User: The target is the regulatory protein RecX from Vibrio cholerae serotype O1: MSFDLATCRQSALQLLSRRDHSEYELHQKLALKGHPTEVIDEVVKYVLELGYLSDARYAASQARQIVHKGYGEQRLRQQLKEKRVAEEVIEQALAEQTIDWFELAKEVAHKKFKSGISHERSQYAKQVRYLQYRGFNFEQIRYALQASESDE

The starting binder is a nanobody: EVQLVESGGRLVRTGGSLRLSCAASGSLFSFEAVGWFRQAPGKEREVVALILIATGRTWHADFVKGRFTISRDNAKNTVYLQMNSLKPEDTAVYYCAALDSIDEELYWGQGTQVTVSS

This is the structural model for those sequences.
Amino acid sequence: MSFDLATCRQSALQLLSRRDHSEYELHQKLALKGHPTEVIDEVVKYVLELGYLSDARYAASQARQIVHKGYGEQRLRQQLKEKRVAEEVIEQALAEQTIDWFELAKEVAHKKFKSGISHERSQYAKQVRYLQYRGFNFEQIRYALQASESDE
Amino acid sequence: EVQLVESGGRLVRTGGSLRLSCAASGSLFSFEAVGWFRQAPGKEREVVALILIATGRTWHADFVKGRFTISRDNAKNTVYLQMNSLKPEDTAVYYCAALDSIDEELYWGQGTQVTVSS
């Protein structure tokens, strides 16, 4: 078990060098590595003051990753809330990213249903459930499944 | 995908005992550490005990020292928390957490409720 400040600081910097973290997530990883809470609090304050840790930057990074993986806005919001990112920070990050969730839903549907969008009742329901699982809302799903009829 | 399933949480009387289990979907040897956290109503989640998988070394928080014991069964890919001399203050949702040794991502179970009546 590593209990001193220098060891905890090194662990935090290594984790942050791999990717951005939320404050909550970094704290929990350091706790599971065996660092005492008092030491973790000191280190979190240190990396916050230096600008190496930022919930805003974490939210932006997660938004880009969610889009790259083809997940919807609801999934992103749930993940950020689970990482204890404040609602105000979530809303600002989403506003700044200018993500077209409707077009993303359409792209995801096109990739998954390469043989085409089926309007047969039972197949349509399966398509809807898939896009709901990916985190798209009903309006985005309707757009994704209806819009492909107007393409070539 | 890493999955952790806690079980064993229930209502017990003060002074009672309870054993929690955390079953992993894969080998425990893929993890750097596995631990138990708890979250009481209105409080932040806190670490209770952990085990370093490579060495088998354990750590227990001072507020549970002498009462709780973390252990594992490598053949069953399961980590346990034996809880003795339970107090009303131990009432919480108990979560299993694991840190993957390769990607260093933290995985959580769904939690199991422990309630200690006075």
């Amino acid at each position: 078990m590593s209990f001193d400040l220098a060891t905890c600081r090194q662990s935090a910097l290594q984790l942050l060098s791999r990717r951005d973290h939320s404050e909550y997530e970094l704290h929990q990883k350091l706790a599971l590595k065996g660092h005492p809470t008092e030491v973790i609090d000191e280190v979190v304050k240190y990396v916050l003051e230096l600008g190496y840790l930022s919930d805003a930057r974490y939210a932006a990074s997660q938004a880009r990753q969610i889009v790259h993986k083809g997940y919807g806005e609801q999934r992103l919001r749930q993940q950020l809330k689970e990482k204890r990112v404040a609602e105000e920070v979530i809303e600002q990050a989403l506003a700044e990213q200018t993500i077209d969730w409707f077009e993303l839903a359409k792209e995801v549907a096109h990739k998954k249903f390469k043989s085409g969008i089926s309007h047969e009742r039972s197949q349509y329901a399966k398509q809807v459930r898939y896009l709901q699982y990916r985190g798209f809302n009903f309006e985005q799903i309707r757009y994704a499944l209806q819009a492909s009829e107007s393409d070539e | 995908e890493v999955q952790l399933v806690e079980s064993g949480g229930r209502l017990v009387r003060t002074g009672g005992s309870l054993r929690l289990s955390c079953a992993a979907s894969g080998s425990l040897f893929s993890f750097e550490a596995v631990g138990w956290f708890r979250q009481a109503p209105g409080k932040e989640r806190e670490v209770v005990a952990l085990i370093l998988i490579a060495t088998g070394r354990t750590w227990h928080a001072d507020f549970v020292k002498g009462r709780f014991t973390i252990s594992r069964d490598n053949a069953k890919n399961t980590v346990y928390l034996q809880m003795n001399s339970l107090k009303p203050e131990d009432t919480a949702v108990y979560y299993c957490a694991a840190l993957d040794s390769i990607d260093e991502e933290l995985y959580w179970g769904q939690g199991t409720q422990v309630t200690v009546s006075s």

Where do they meet?

Model: On a mostly helical patch of RecX. All structures and binding effects here come from computation, not experiment. Numbering runs sequentially along each chain, not by an antibody scheme.

The binder's Glu32 and Glu104 form salt bridges with target Lys33, and its Glu105 with target Arg19 and Lys29. Binder Phe37, Leu50 and Leu99 gather around target Leu32, while binder Leu106 and Trp108 rest against target Gln28. Each variant is compared with the template, the best design so far.

User: What does E105R in CDR3 do?

Model: It is expected to hurt. Glu105 pairs with target Arg19 and Lys29, though it also lies near target Glu25. With arginine, the model finds no reliable pose, plausibly because two attractions become repulsions.

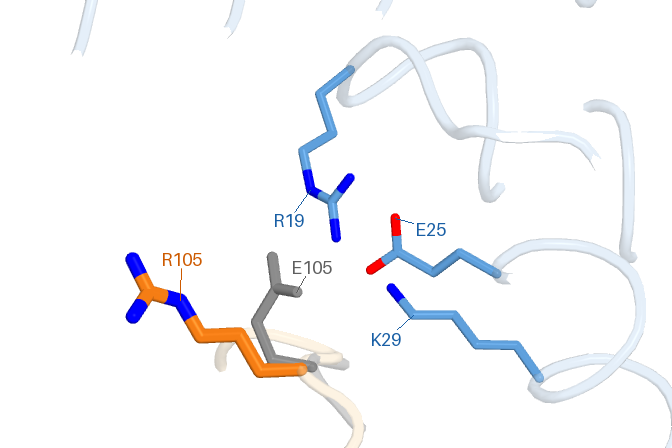
E105R, with the old side chain gray, the new one orange, and target Arg19, Glu25 and Lys29 blue. In every panel, a dashed line is a polar contact in that particular model; only those that persist from model to model count as bonds in the text.

User: And A33I, in CDR1?

Model: The predicted effect is negative. Ala33 only grazes target Leu32, and the isoleucine variant cannot be placed with confidence. There may be little room for a larger side chain.

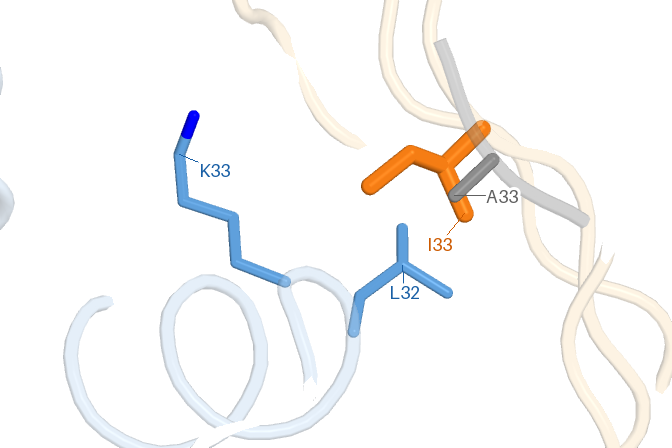
A33I beside target Leu32 and Lys33.

User: What about E104D in CDR3?

Model: This variant is less likely to bind, by the model. Glu104 lies against target Leu15, makes a backbone hydrogen bond with Lys29 and pairs with Lys33. Aspartate gives no dependable pose; it keeps the charge but, one carbon shorter, may lack the reach.

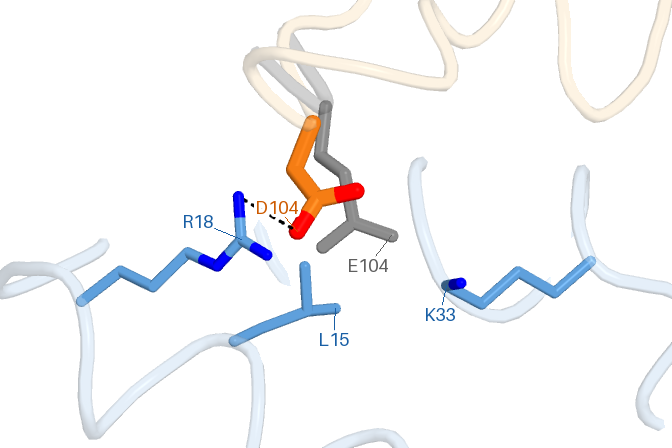
E104D with target Leu15, Arg18 and Lys33.

User: How does V34W in CDR1 fare?

Model: It is expected to hurt. Val34 hardly meets target Leu32, and tryptophan leaves the pose uncertain. This position usually points into a nanobody's core, so bulk may disturb the fold.

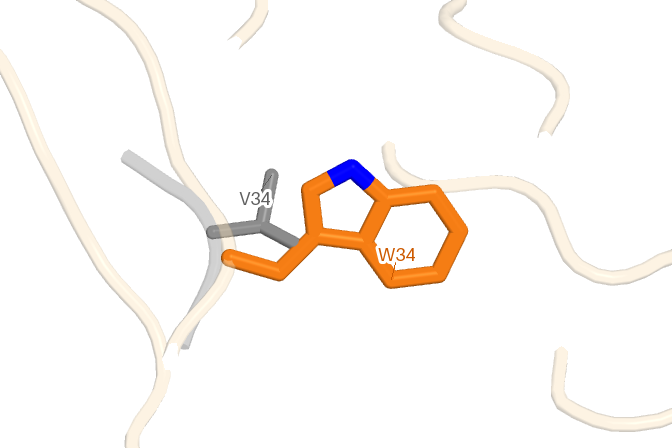
V34W, with no target residue close enough to draw.

User: What happens with L52Y in CDR2?

Model: The predicted effect is slightly negative. Leu52 rests on target Met1, while the tyrosine variant has no trustworthy pose, so the contacts leave this small setback unexplained.

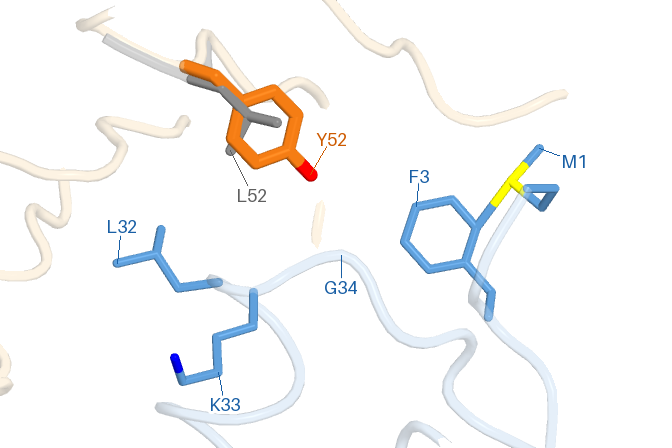
L52Y among target Met1, Phe3, Leu32, Lys33 and Gly34.

User: And V34Y?

Model: By the model, binding is less likely. Valine's faint contact with target Leu32 gives way to an uncertain pose, as with tryptophan. Both rings may be too large here.

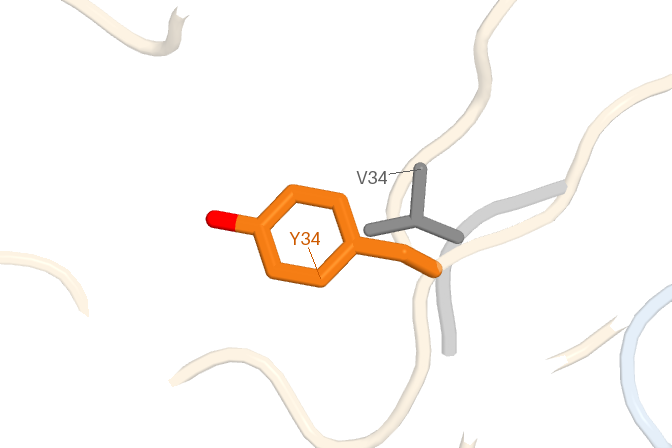
V34Y, with no target residue in drawing range.

User: What of G35F, next door?

Model: It is expected to hurt. Gly35 just brushes target Leu32, and phenylalanine yields no convincing placement. A ring may not fit where there was no side chain.

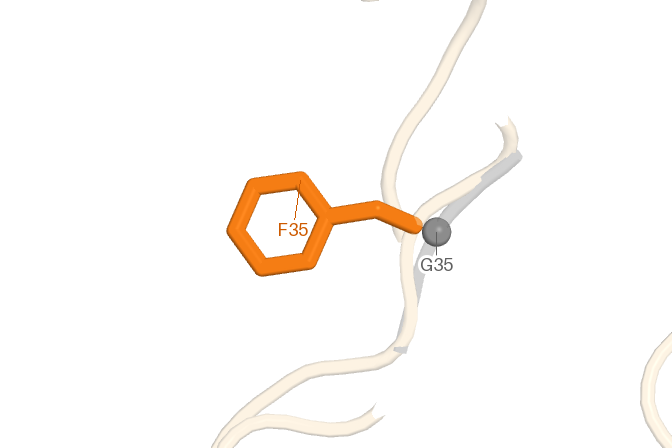
G35F, with the old binder laid onto the new pose and no target residue near enough to show.

User: What does I102W in CDR3 do?

Model: Its predicted effect is negative. Ile102 has only a glancing contact with target Arg18, and tryptophan leaves the complex unresolved. The contacts offer no clear cause.

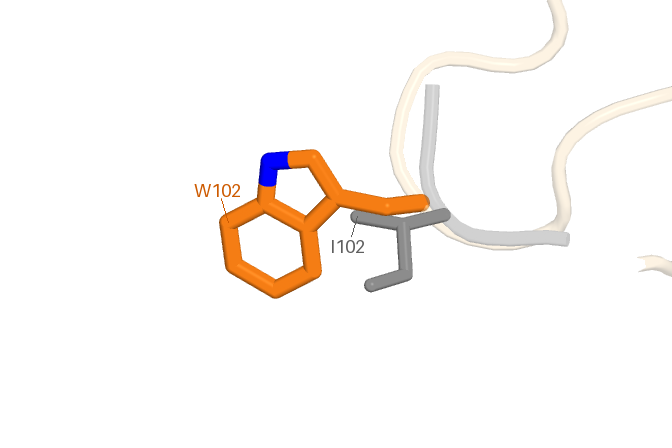
I102W, with no target residue close enough to appear.

User: And T58M in CDR2?

Model: It is expected to help, and this variant becomes the template. Neither threonine nor methionine touches the target steadily. Elsewhere, binder Glu104 gains packing against target Arg18, and binder Leu99 loses it against target Leu32. The benefit may be indirect; these shifts do not establish its cause.

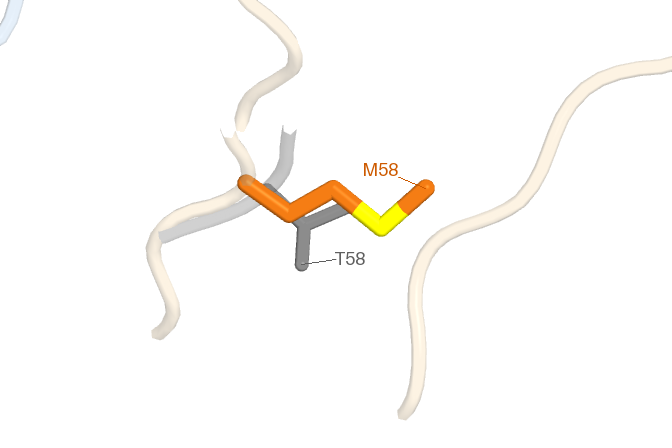
T58M, with no target residue near enough to draw.

User: On that template, what about E32D in CDR1?

Model: The predicted effect is strongly negative. Binder Glu32 both lies against target Lys33 and forms a salt bridge with it. Aspartate gives no reliable pose, suggesting that the pairing needs glutamate's length.

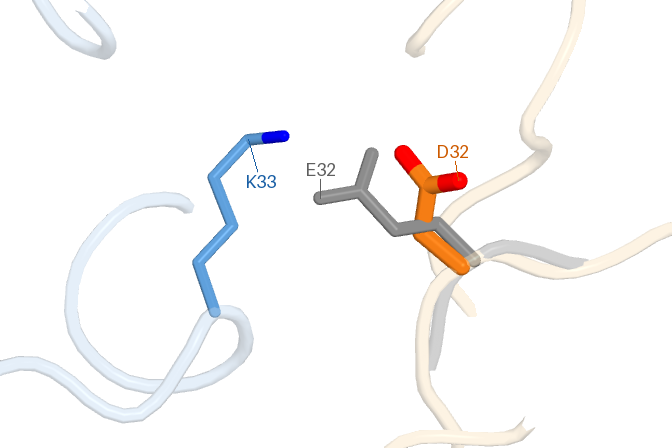
E32D with target Lys33.

User: How about A33M?

Model: It is expected to hurt badly. In this template, binder Ala33 sits against target Leu32, and with methionine the pose becomes uncertain. Together with isoleucine, this suggests a tight space that even a flexible side chain overfills.

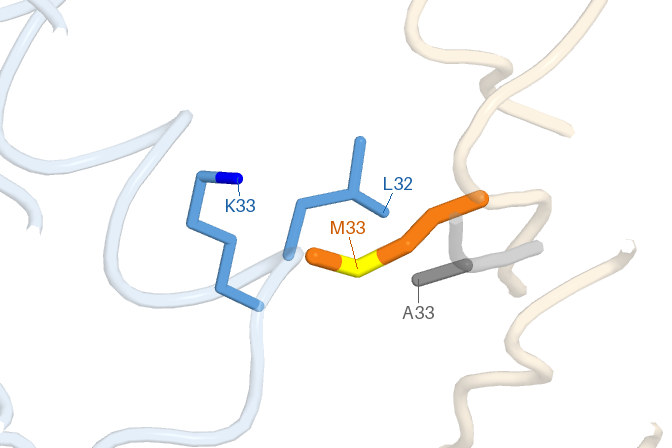
A33M near target Leu32 and Lys33.

User: And E105Q?

Model: The variant is far less likely to bind, by the model. Glutamine has glutamate's size but cannot form its salt bridges to target Arg19 and Lys29, and no dependable pose emerges. The negative charge itself appears to matter.

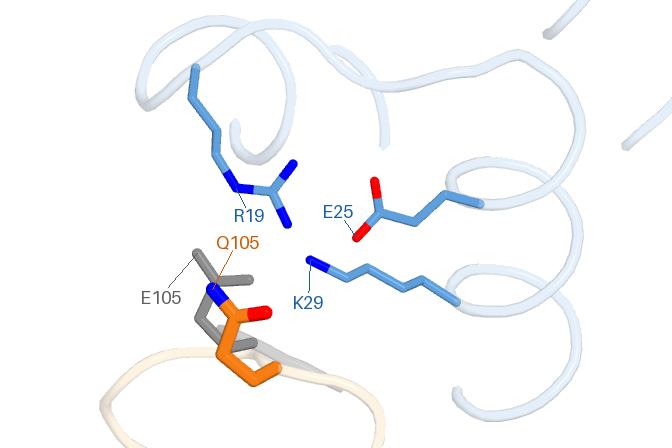
E105Q with target Arg19, Glu25 and Lys29.

User: What does D103Y in CDR3 change?

Model: The predicted effect is about neutral, so the template stays. Aspartate only skims target Arg18, whereas the tyrosine residue makes a backbone hydrogen bond with it. Binder Leu52 and Arg57 also pick up target Met1, yet these additions bring no net gain.

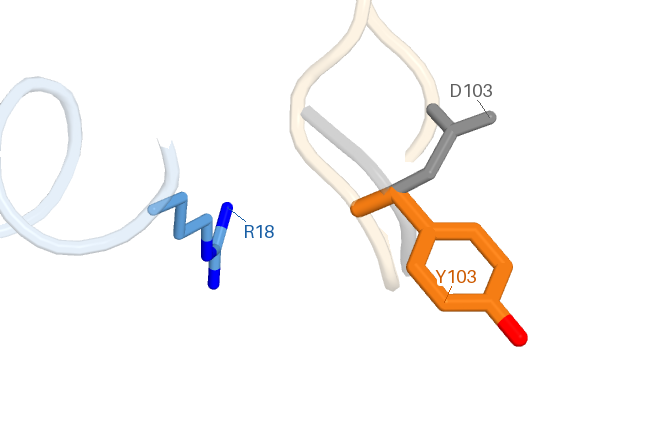
D103Y beside target Arg18.

User: And L106I, in the same loop?

Model: It is expected to make little difference and is not kept. Like leucine, isoleucine lies against target Gln28 and Lys29, and it also reaches Leu32. Binder Ala97 and Leu99 gain packing with target Leu32 as binder Ala33 loses it, and Leu99 leaves target Lys29. The packing seems reshuffled rather than improved.

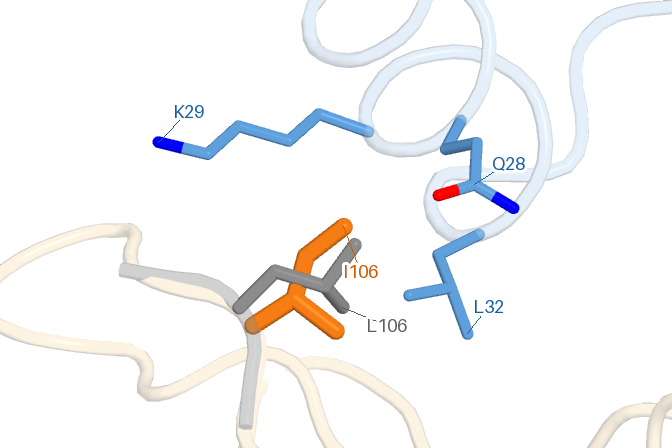
L106I with target Gln28, Lys29 and Leu32.

User: What about L106Q?

Model: The predicted effect is negative. Leucine's packing on target Gln28 and Lys29 fades to light touches there and at Glu25, Leu32 and Lys83. Binder Leu52 and Arg57 gain target Met1, and Ala97 replaces Ala33 against target Leu32, but binder Glu104 loses target Arg18. Since isoleucine is tolerated, this position probably needs a hydrophobic side chain.

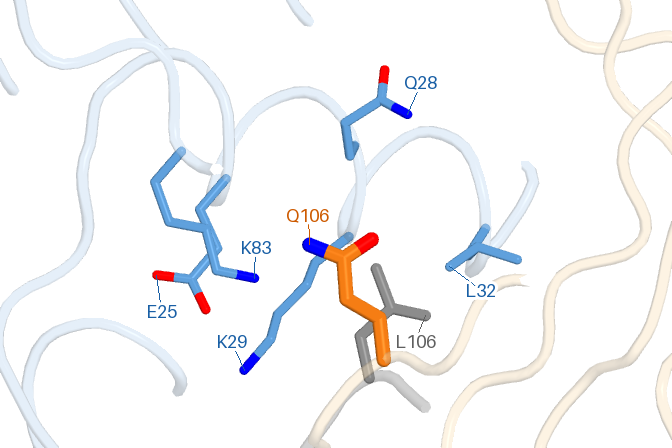
L106Q among target Glu25, Gln28, Lys29, Leu32 and Lys83.

User: How does L52F fare?

Model: The variant is more likely to bind, by the model, and becomes the template. Leu52 by now only grazes target Leu32 and Lys33, whereas phenylalanine settles against Lys33. Binder Leu99 regains target Leu32, while binder Ala33 and Glu104 lose their packing on target Leu32 and Arg18, respectively. The ring may suit lysine's hydrocarbon stem. Tyrosine's different result could reflect its hydroxyl or the earlier template, which lacks Met58.

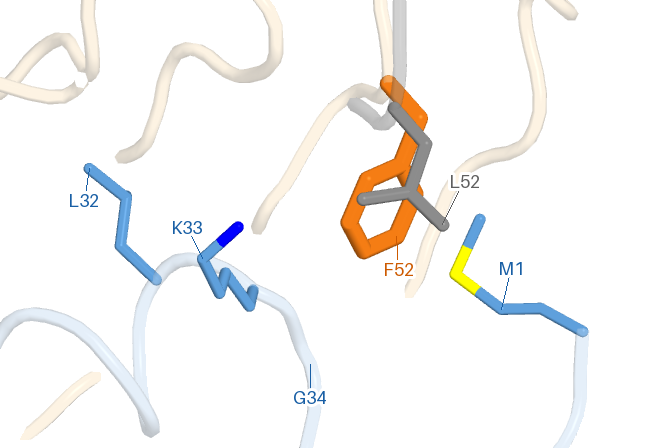
L52F with target Met1, Leu32, Lys33 and Gly34.

User: And E105D?

Model: It is expected to hurt. Aspartate keeps the salt bridge to target Arg19 and no longer lies near Glu25, but it loses the bridge to Lys29. Holding both partners seems to take glutamate's length as well as its charge.

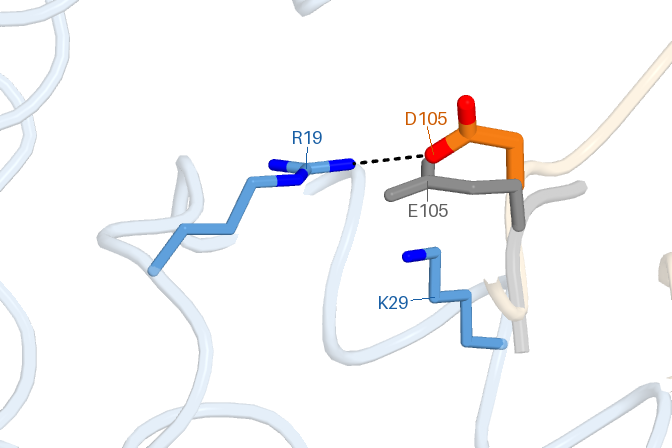
E105D with target Arg19 and Lys29.

User: What does E104Q do?

Model: The predicted effect is positive, and the substitution is kept. Glutamine preserves the packing on target Leu15 and the backbone hydrogen bond with Lys29, trades the Lys33 salt bridge for a hydrogen bond, and adds packing on Arg18. Given aspartate's result here, length appears to matter more than charge.

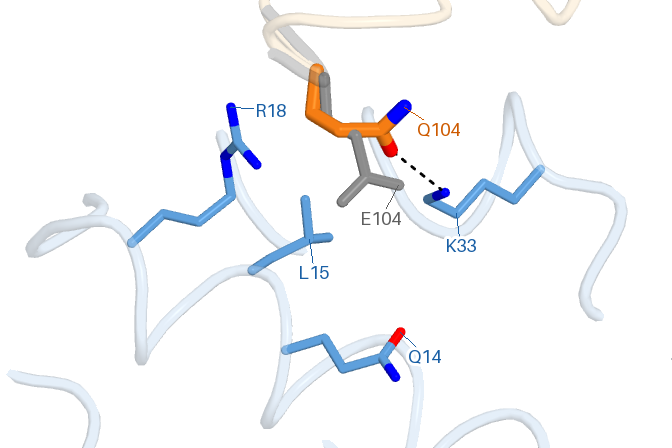
E104Q among target Gln14, Leu15, Arg18 and Lys33.

User: Which design comes out best overall?

Model: The one carrying T58M, L52F and E104Q: EVQLVESGGRLVRTGGSLRLSCAASGSLFSFEAVGWFRQAPGKEREVVALIFIATGRMWHADFVKGRFTISRDNAKNTVYLQMNSLKPEDTAVYYCAALDSIDQELYWGQGTQVTVSS

By the model, it is far more likely to bind than the starting design, and its interface is predicted with moderate confidence.

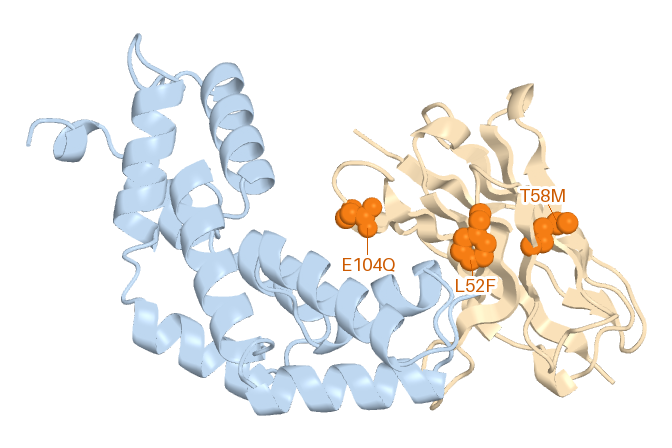
The whole final complex, with the target pale blue, the binder pale orange, and the side chains changed by T58M, L52F and E104Q as orange spheres.

User: So what does this target want from a binder?

Model: The predictions favor long acidic side chains at binder positions 32 and 105: Glu32 for target Lys33, and Glu105 for target Arg19 and Lys29. At 104 they favor glutamine, equally long but neutral.

They also favor hydrophobic packing: binder Phe37, Leu50, Ala97 and Leu99 around target Leu32, Phe52 against target Met1 and Lys33, and Trp108 with leucine or isoleucine at 106 against target Gln28. Methionine is preferred to threonine at binder position 58, despite making no steady contact.

In the binder, the predictions argue against shortening 32, 104 or 105 to aspartate, removing or reversing the charge at 105, placing polar glutamine at 106, and adding bulk at 33, 34, 35 or 102, where light contact with the target need not mean room to grow.